Q: The target is an XRE family transcriptional regulator: MDSASELRERVKTMRRSAMAAALRNINLHVFKSKASAKQLSEYVADRLEVEPIEVRLWLIGEGVPESHVAGLLAVLNENSVWARHQLLPSERLAKAYEEDLYA

The starting binder is a nanobody: EVQLVESGGGLVQPGGSLRLSCAASGFTFRLYNMAWFRQAPGKEREFVAESFFNGNTVYGASVVGRFTMSRDDSKNTVYLQMNSLRAEDTAVYYCAALPPSDFGLGLKYWGQGTLVTVSS

Predicted starting complex, target first:
């Protein structure tokens, strides 16, 4: 596998991890960490005006799509401070992380 | 056996600073997100900061700009530098290790906490 493909897979992994962290944050502040996966997907989907299946697909795919990042940020920033790059880390950020690992 | 041990809490005046540490063992530290939470007496637990395994860090709205979280993978340790402390920062501070699961419902490991008191 070439280094460009590895970088793309790393970016996807970072975005999935950020999406999981975002959902944990929402669960904590909205549900006292007591929501089921179903309830959490439904809550986020309602807030973002998407279907719950889409939210679940983001978690196993490439994180929140660019078209919905602003909506997710609005939910998160009711009680936290998140920026776009923390939900959608770039290839540049992933490359910087890779260089730190191999140093 | 997973262990998370917080230290560095204490009594400090408003405007002061403290640095908390959390030493971790029993899991592959670099693969987990690490986080700080706090709970004041009679209040619900509040998110403080989360350091992703990839170095990205997010903060709670009440602490952004005043607190800085860092991690040292070589020592299996995370830190919370708390500056410009206020009375409302008084709480027990907990370290947590969070698996990078795709649902955010994975296993969570918690330390026993360290007390920070901000008082004149």
């Amino acid at each position: 596998m070439d280094s460009a493909s590895e970088l793309r897979e790393r970016v996807k992994t970072m975005r999935r991890s950020a999406m999981a962290a975002a959902l944990r944050n929402i669960n904590l502040h909205v549900f006292k960490s007591k929501a089921s996966a179903k309830q959490l997907s439904e809550y986020v989907a309602d807030r973002l005006e998407v279907e719950p299946i889409e939210v679940r697909l983001w978690l196993i795919g490439e994180g929140v799509p660019e078209s919905h990042v602003a909506g997710l940020l609005a939910v998160l920033n009711e009680n936290s401070v998140w920026a776009r790059h923390q939900l959608l880390p770039s290839e540049r950020l992933a490359k910087a992380y890779e260089e730190d690992l191999y140093a | 056996e997973v262990q998370l041990v917080e230290s560095g809490g204490g009594l400090v005046q408003p405007g002061g600073s403290l640095r908390l540490s959390c030493a971790a063992s029993g899991f592959t530290f670099r693969l987990y997100n690490m986080a700080w939470f706090r709970q004041a007496p009679g209040k619900e637990r509040e998110f403080v900061a989360e350091s992703f395994f990839n170095g990205n860090t997010v903060y709670g709205a009440s602490v952004v700009g005043r607190f800085t979280m860092s991690r040292d993978d070589s020592k299996n340790t995370v830190y919370l530098q708390m500056n410009s402390l206020r009375a409302e920062d008084t709480a027990v501070y907990y370290c947590a290790a969070l698996p990078p699961s795709d649902f955010g419902l994975g296993l969570k490991y918690w330390g026993q906490g360290t007390l920070v008191t901000v008082s004149s």

Where do they meet?

A: All structures and outcomes here are computed predictions, untested by experiment. Numbering is sequential along each chain, with no antibody scheme.

The site is mostly helical. In the binder's CDR2, Glu50 forms a salt bridge with target Arg24, Phe52 rests against target Ala18, Ala21 and Trp82, and the backbones of Thr57 and Tyr59 hydrogen-bond to target Gln86 and Val81. The framework covers target Leu28, His29 and Lys32, while CDR3 reaches target Arg24, Ala37 and Leu59.

Q: Each round edits the reference, the best binder so far. What do Leu98Arg and Pro99Tyr do in CDR3?

A: Leu98 lies against target Arg24, and Pro99's backbone hydrogen-bonds to it. The pair is predicted to be deleterious, so the start remains the reference. No reliable pose emerges; repulsion between the arginines is one possible cause.

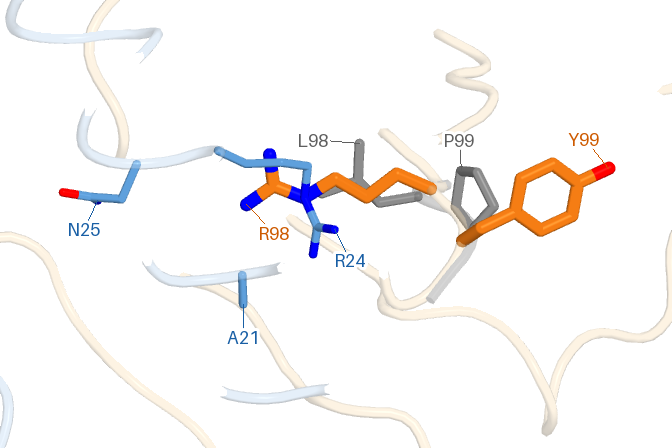
Leu98Arg and Pro99Tyr overlaid on the earlier pose near target Ala21, Arg24 and Asn25, with old side chains gray, new ones orange and target residues blue. Throughout, dashed lines are the polar contacts of just the one model drawn; the text counts only contacts that most of the models share.

Q: What about Leu98Ile with Phe103Ser?

A: Leu98 touches target Arg24, and Phe103, also in CDR3, touches target Leu59. This variant comes out ahead in the prediction and becomes the reference. Ile98 keeps its contact, while Ser103 only grazes the target. Elsewhere, binder Arg30 meets target Leu101, and binder Asn33 and Asn56 gain hydrogen bonds to target Ser17 and the His85 backbone, although binder Asn54 loses target Tyr97. The binder may settle differently, but neither edit can take sole credit.

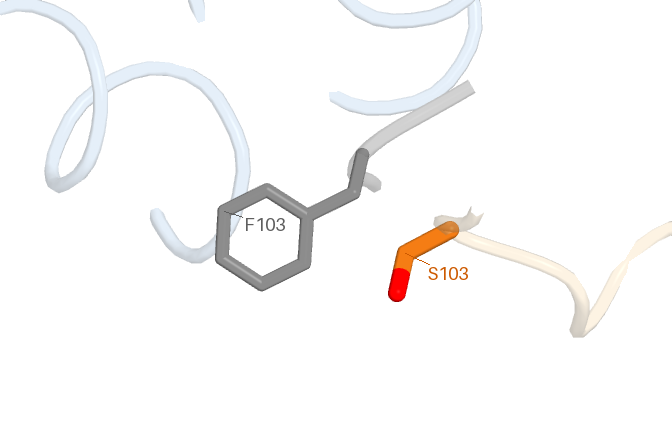
Phe103Ser, with the old binder overlaid on the new pose and no target residue near enough to draw.

Q: And Arg30Tyr with Tyr59Trp?

A: Arg30 in CDR1 contacts target Leu101, and Tyr59 in CDR2 pairs backbones with target Val81. The variant underperforms badly in silico and is dropped. Its placement is uncertain, so contacts cannot explain why.

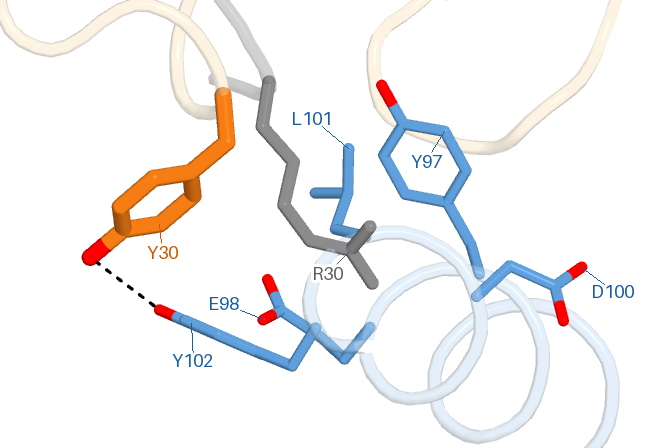
Arg30Tyr near target Tyr97, Asp100 and Leu101.

Q: How does Asn54Tyr fare in CDR2?

A: Asn54 touches target Met14. The edit is predicted to be strongly beneficial and joins the reference. Tyr54 hydrogen-bonds to the backbone of target Met14 and nestles among Met14, Pro89, Leu93 and Tyr97. Its ring probably fills a hydrophobic pocket that asparagine is too small and polar to occupy.

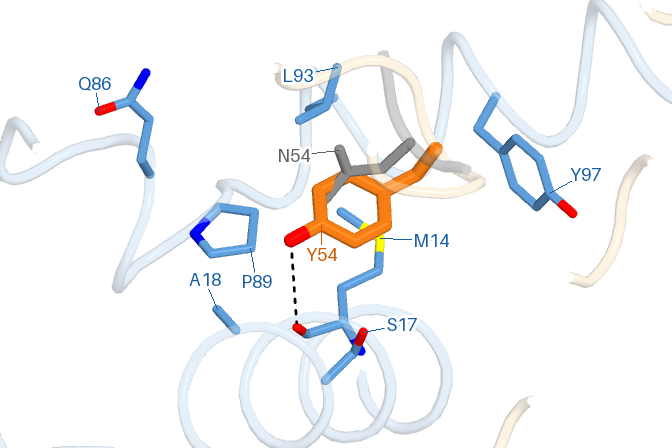
Asn54Tyr among target Met14, Pro89, Leu93 and Tyr97.

Q: What does Asp102Ser do in CDR3?

A: Asp102 only brushes target Leu59. The edit is predicted to be neutral and is not kept. Ser102 makes no lasting contact, suggesting that the position contributes little in this reference.

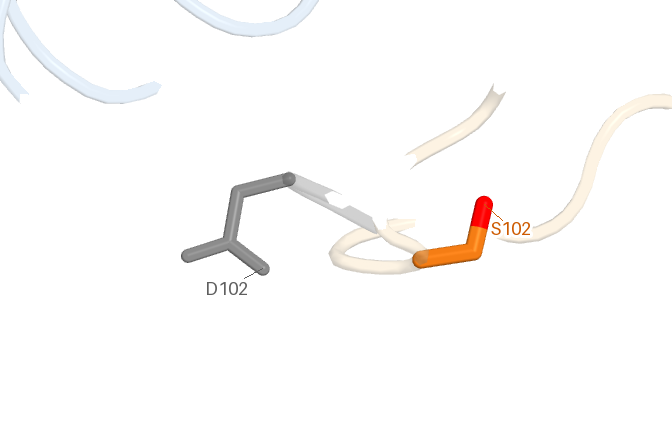
Asp102Ser, with the old binder overlaid on the new pose and no target residue within drawing range.

Q: And Val58Tyr in CDR2?

A: Val58 sits against target Trp82 and Gln86. Tyrosine comes out far behind in the prediction, so valine stays. The ring touches Trp82 but loses Gln86, and binder Glu44 loses its salt bridge to target Lys32. The extra bulk may shift the binder.

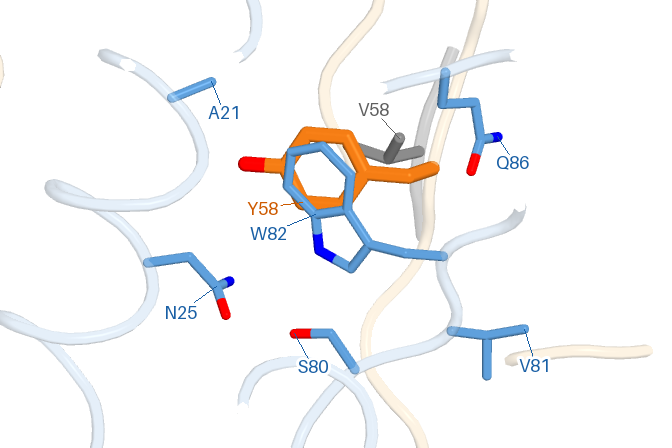
Val58Tyr near target Val81, Trp82 and Gln86.

Q: What happens with Glu50Leu and Tyr59Glu?

A: Glu50 pairs with the charge of target Arg24, and Tyr59 with the backbone of target Val81. Together the edits are predicted to be severely damaging and are discarded. There is no dependable pose. Leucine cannot form the salt bridge, a plausible cost, though Tyr59Glu may also contribute.

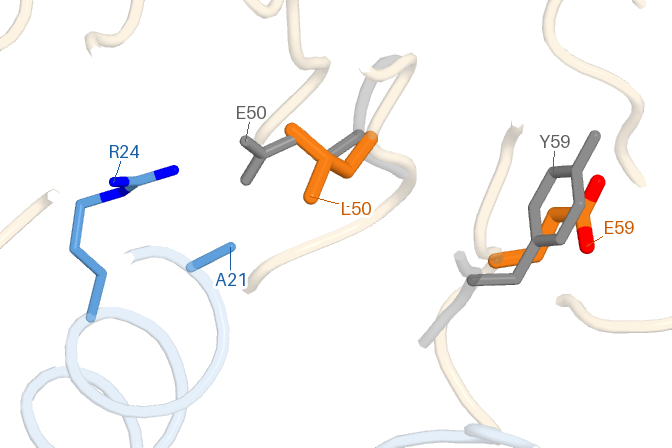
Glu50Leu and Tyr59Glu overlaid on the earlier pose near target Ala21 and Arg24.

Q: How about Phe53Tyr with Leu105Arg?

A: Phe53 in CDR2 touches target Met14 and Tyr97; Leu105 in CDR3 touches target Ala20, Leu23, Ala37 and Leu59. The pair outperforms the reference in silico, and both edits carry forward. Tyr53 keeps only Tyr97, and Arg105 merely skims target Arg24 and Asn27, but binder Asp102 gains a salt bridge to Arg24. CDR3 may be trading hydrophobic contact for charge pairing, though the edits' effects are not separated.

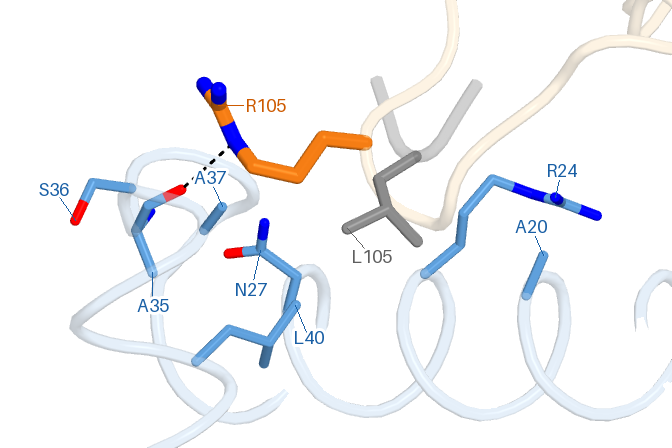
Leu105Arg near target Ala20, Arg24, Asn27 and Ala37.

Q: And Tyr53Lys with Arg105Pro, at those same positions?

A: Tyr53 leans on target Tyr97, while Arg105 has only glancing contacts. This round's variant falls far behind in the prediction, leaving the reference unchanged. Lys53 still touches Tyr97, and Pro105 meets target Arg24 and Leu40, but binder Asn33, Tyr54 and Asn56 lose their hydrogen bonds. Those losses probably outweigh the added packing.

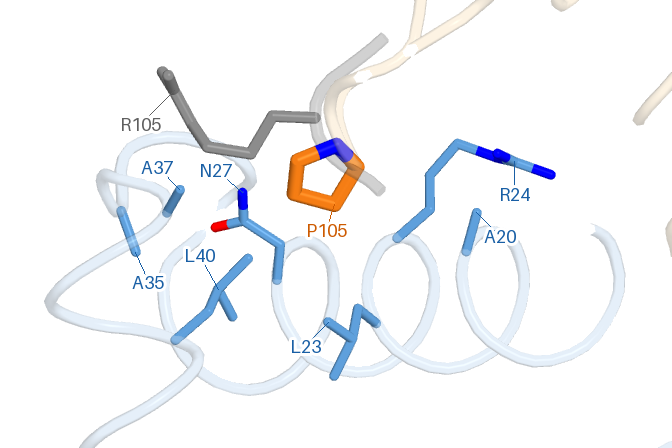
Arg105Pro near target Arg24, Asn27 and Leu40.

Q: What do Asn56Tyr and Val58Thr do in CDR2?

A: Asn56 hydrogen-bonds to the backbone of target His85, and Val58 contacts target Trp82 and Gln86. The combination is predicted to be highly deleterious and is set aside. Thr58 keeps valine's partners, while Tyr56 exchanges the hydrogen bond for contact with target His85, Gln86 and Leu93. Binder Asn33 and Tyr54 also lose hydrogen bonds, perhaps because the new ring displaces the loop.

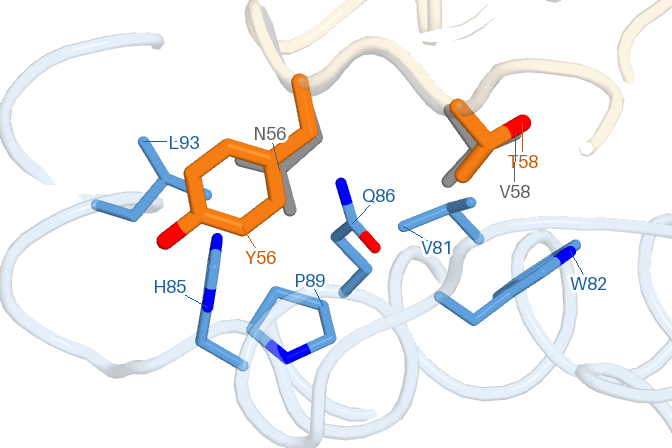
Asn56Tyr and Val58Thr near target Trp82, His85, Gln86 and Leu93.

Q: What about Arg30Leu with Ile98Val?

A: Arg30 rests on target Leu101, and Ile98 on target Arg24. In silico the pair greatly underperforms, and neither edit is kept. Both side chains become shorter, but without a trustworthy pose the cause stays open.

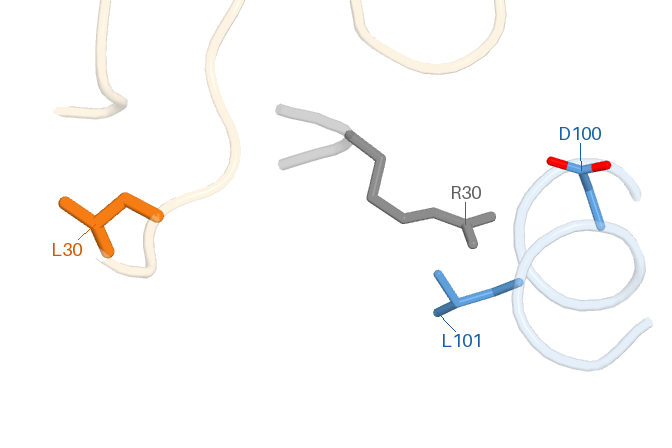
Arg30Leu overlaid on the earlier pose near target Asp100 and Leu101.

Q: And the reversions Tyr54Asn and Ile98Leu?

A: Tyr54 occupies the pocket by target Met14, and Ile98 touches target Arg24. Reverting them is predicted to be very damaging, so the reference holds. Leu98 still reaches Arg24, but Asn54 retains only its packing against Met14. Binder Asn56 loses its hydrogen bond and Asp102 its salt bridge. Given the earlier effect of Asn54Tyr alone, the vacated pocket is the likely main cost.

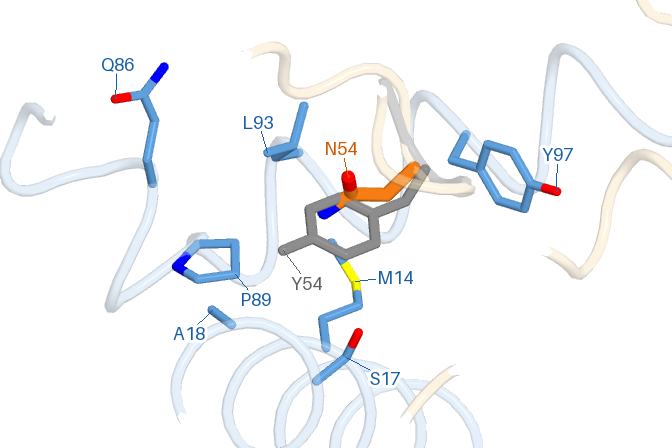
Tyr54Asn among target Met14, Pro89, Leu93 and Tyr97.

Q: How do Asn33Phe and Asp102Asn fare?

A: Asn33 in CDR1 hydrogen-bonds to target Ser17, and Asp102 forms a salt bridge with target Arg24. The prediction puts this variant far behind, and it is dropped. Phe33 touches Ser17 without bonding, Asn102 has no stable partner, and binder Tyr54 loses target Met14 and Pro89. Either the missing polar interactions or the disturbed pocket could be responsible.

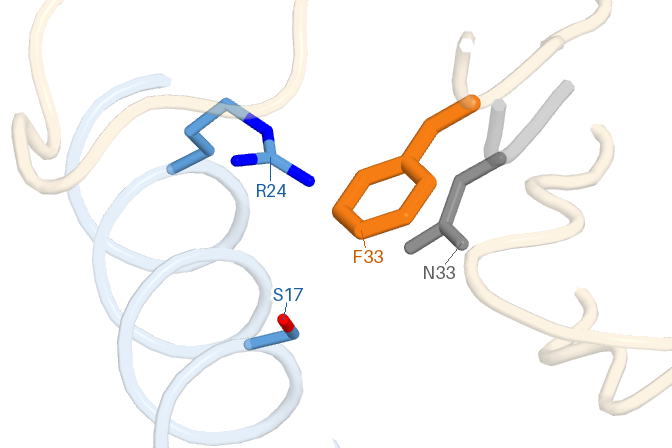
Asn33Phe near target Ser17 and Arg24.

Q: What does Tyr53Ile do alone?

A: Tyr53 lies against target Tyr97. Isoleucine underperforms by a wide margin in silico, so tyrosine stays. Ile53 hydrogen-bonds to Tyr97 through backbone, but binder Arg30 leaves target Leu101, and binder Tyr54 and Asn56 lose their hydrogen bonds. An aromatic ring here may help position its neighbors.

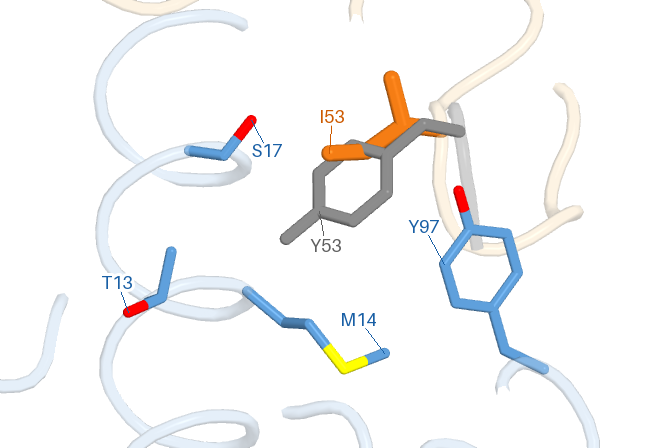
Tyr53Ile near target Met14, Ser17 and Tyr97.

Q: And Tyr53Thr with Ile98Pro?

A: The old residues touch target Tyr97 and Arg24, respectively. These edits are predicted to be strongly deleterious and are not retained. Thr53 contacts Tyr97 and adds a backbone hydrogen bond, but Pro98 hardly reaches Arg24. Binder Tyr54 switches its hydrogen bond from the backbone of target Met14 to that of Gln86. This fits a positioning role for the ring at 53, though proline may also distort CDR3.

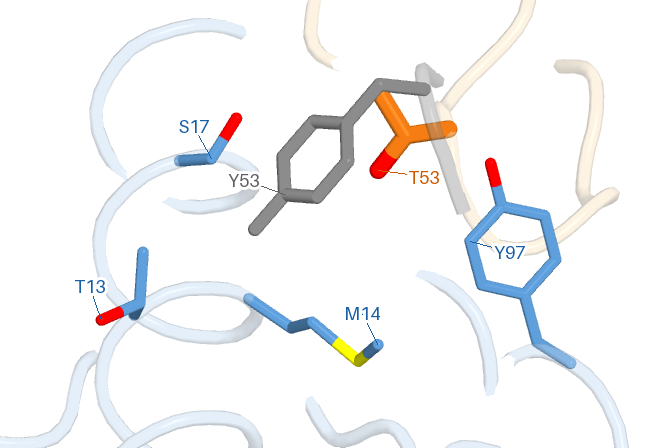
Tyr53Thr near target Thr13, Met14 and Tyr97.

Q: What about Leu31Gly with Tyr54Asp?

A: Leu31 in CDR1 grazes target Tyr97, while Tyr54 contacts target Met14, Pro89, Leu93 and Tyr97. The variant comes out far behind in the prediction, and the reference stands. Gly31 has no persistent contact, and Asp54 touches only Met14. Binder Tyr53, Asn56 and Asp102 lose interactions too. A short, charged side chain probably suits the hydrophobic pocket poorly, and glycine may loosen CDR1.

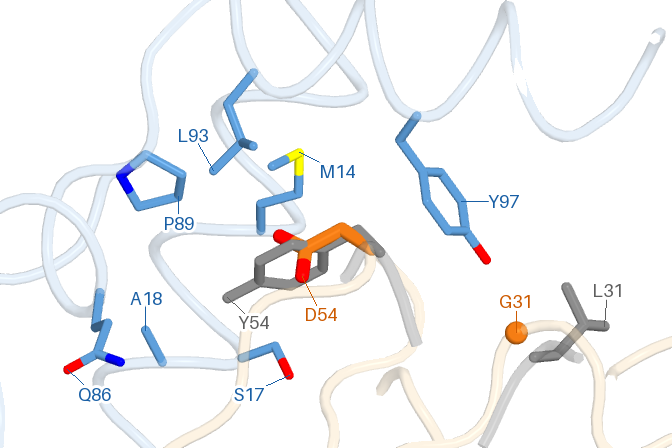
Leu31Gly and Tyr54Asp near target Met14, Pro89, Leu93 and Tyr97.

Q: Which design is best overall?

A: The one carrying Phe53Tyr, Asn54Tyr, Leu98Ile, Phe103Ser and Leu105Arg. It far outperforms the start in silico, with a confidently predicted interface: EVQLVESGGGLVQPGGSLRLSCAASGFTFRLYNMAWFRQAPGKEREFVAESFYYGNTVYGASVVGRFTMSRDDSKNTVYLQMNSLRAEDTAVYYCAAIPPSDSGRGLKYWGQGTLVTVSS

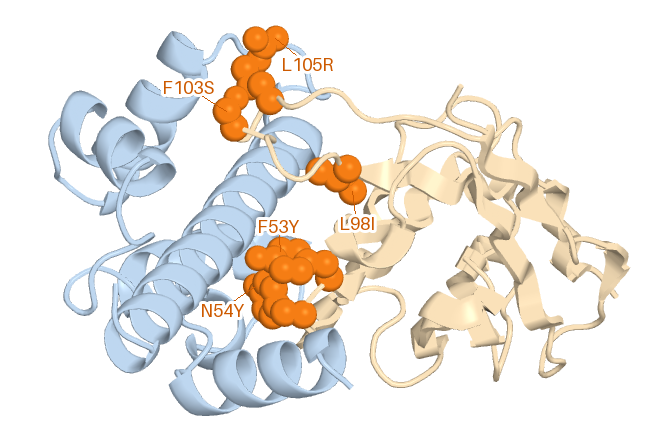
The final complex, with the target pale blue, the binder pale orange and side chains that differ from the start as orange spheres.

Q: What does this target want from a binder?

A: The predictions favor an interface centered on CDR2. The clearest preferences are tyrosine at binder position 54, filling the pocket of target Met14, Pro89, Leu93 and Tyr97; an aromatic ring at 53, against target Tyr97; and compact valine at 58, against target Trp82 and Gln86.

Less certainly, since the evidence comes from paired edits, they favor acidic residues at binder positions 50 and 102 and isoleucine at 98 around target Arg24. The same goes for small hydrogen-bonding residues at binder positions 33 and 56, and for keeping binder Arg30 and Tyr59.

They disfavor short polar residues at binder position 54, loss of the ring at 53, bulk at 58, and possibly rings at 33 and 56. A new local contact is not expected to help if it costs the surrounding hydrogen bonds.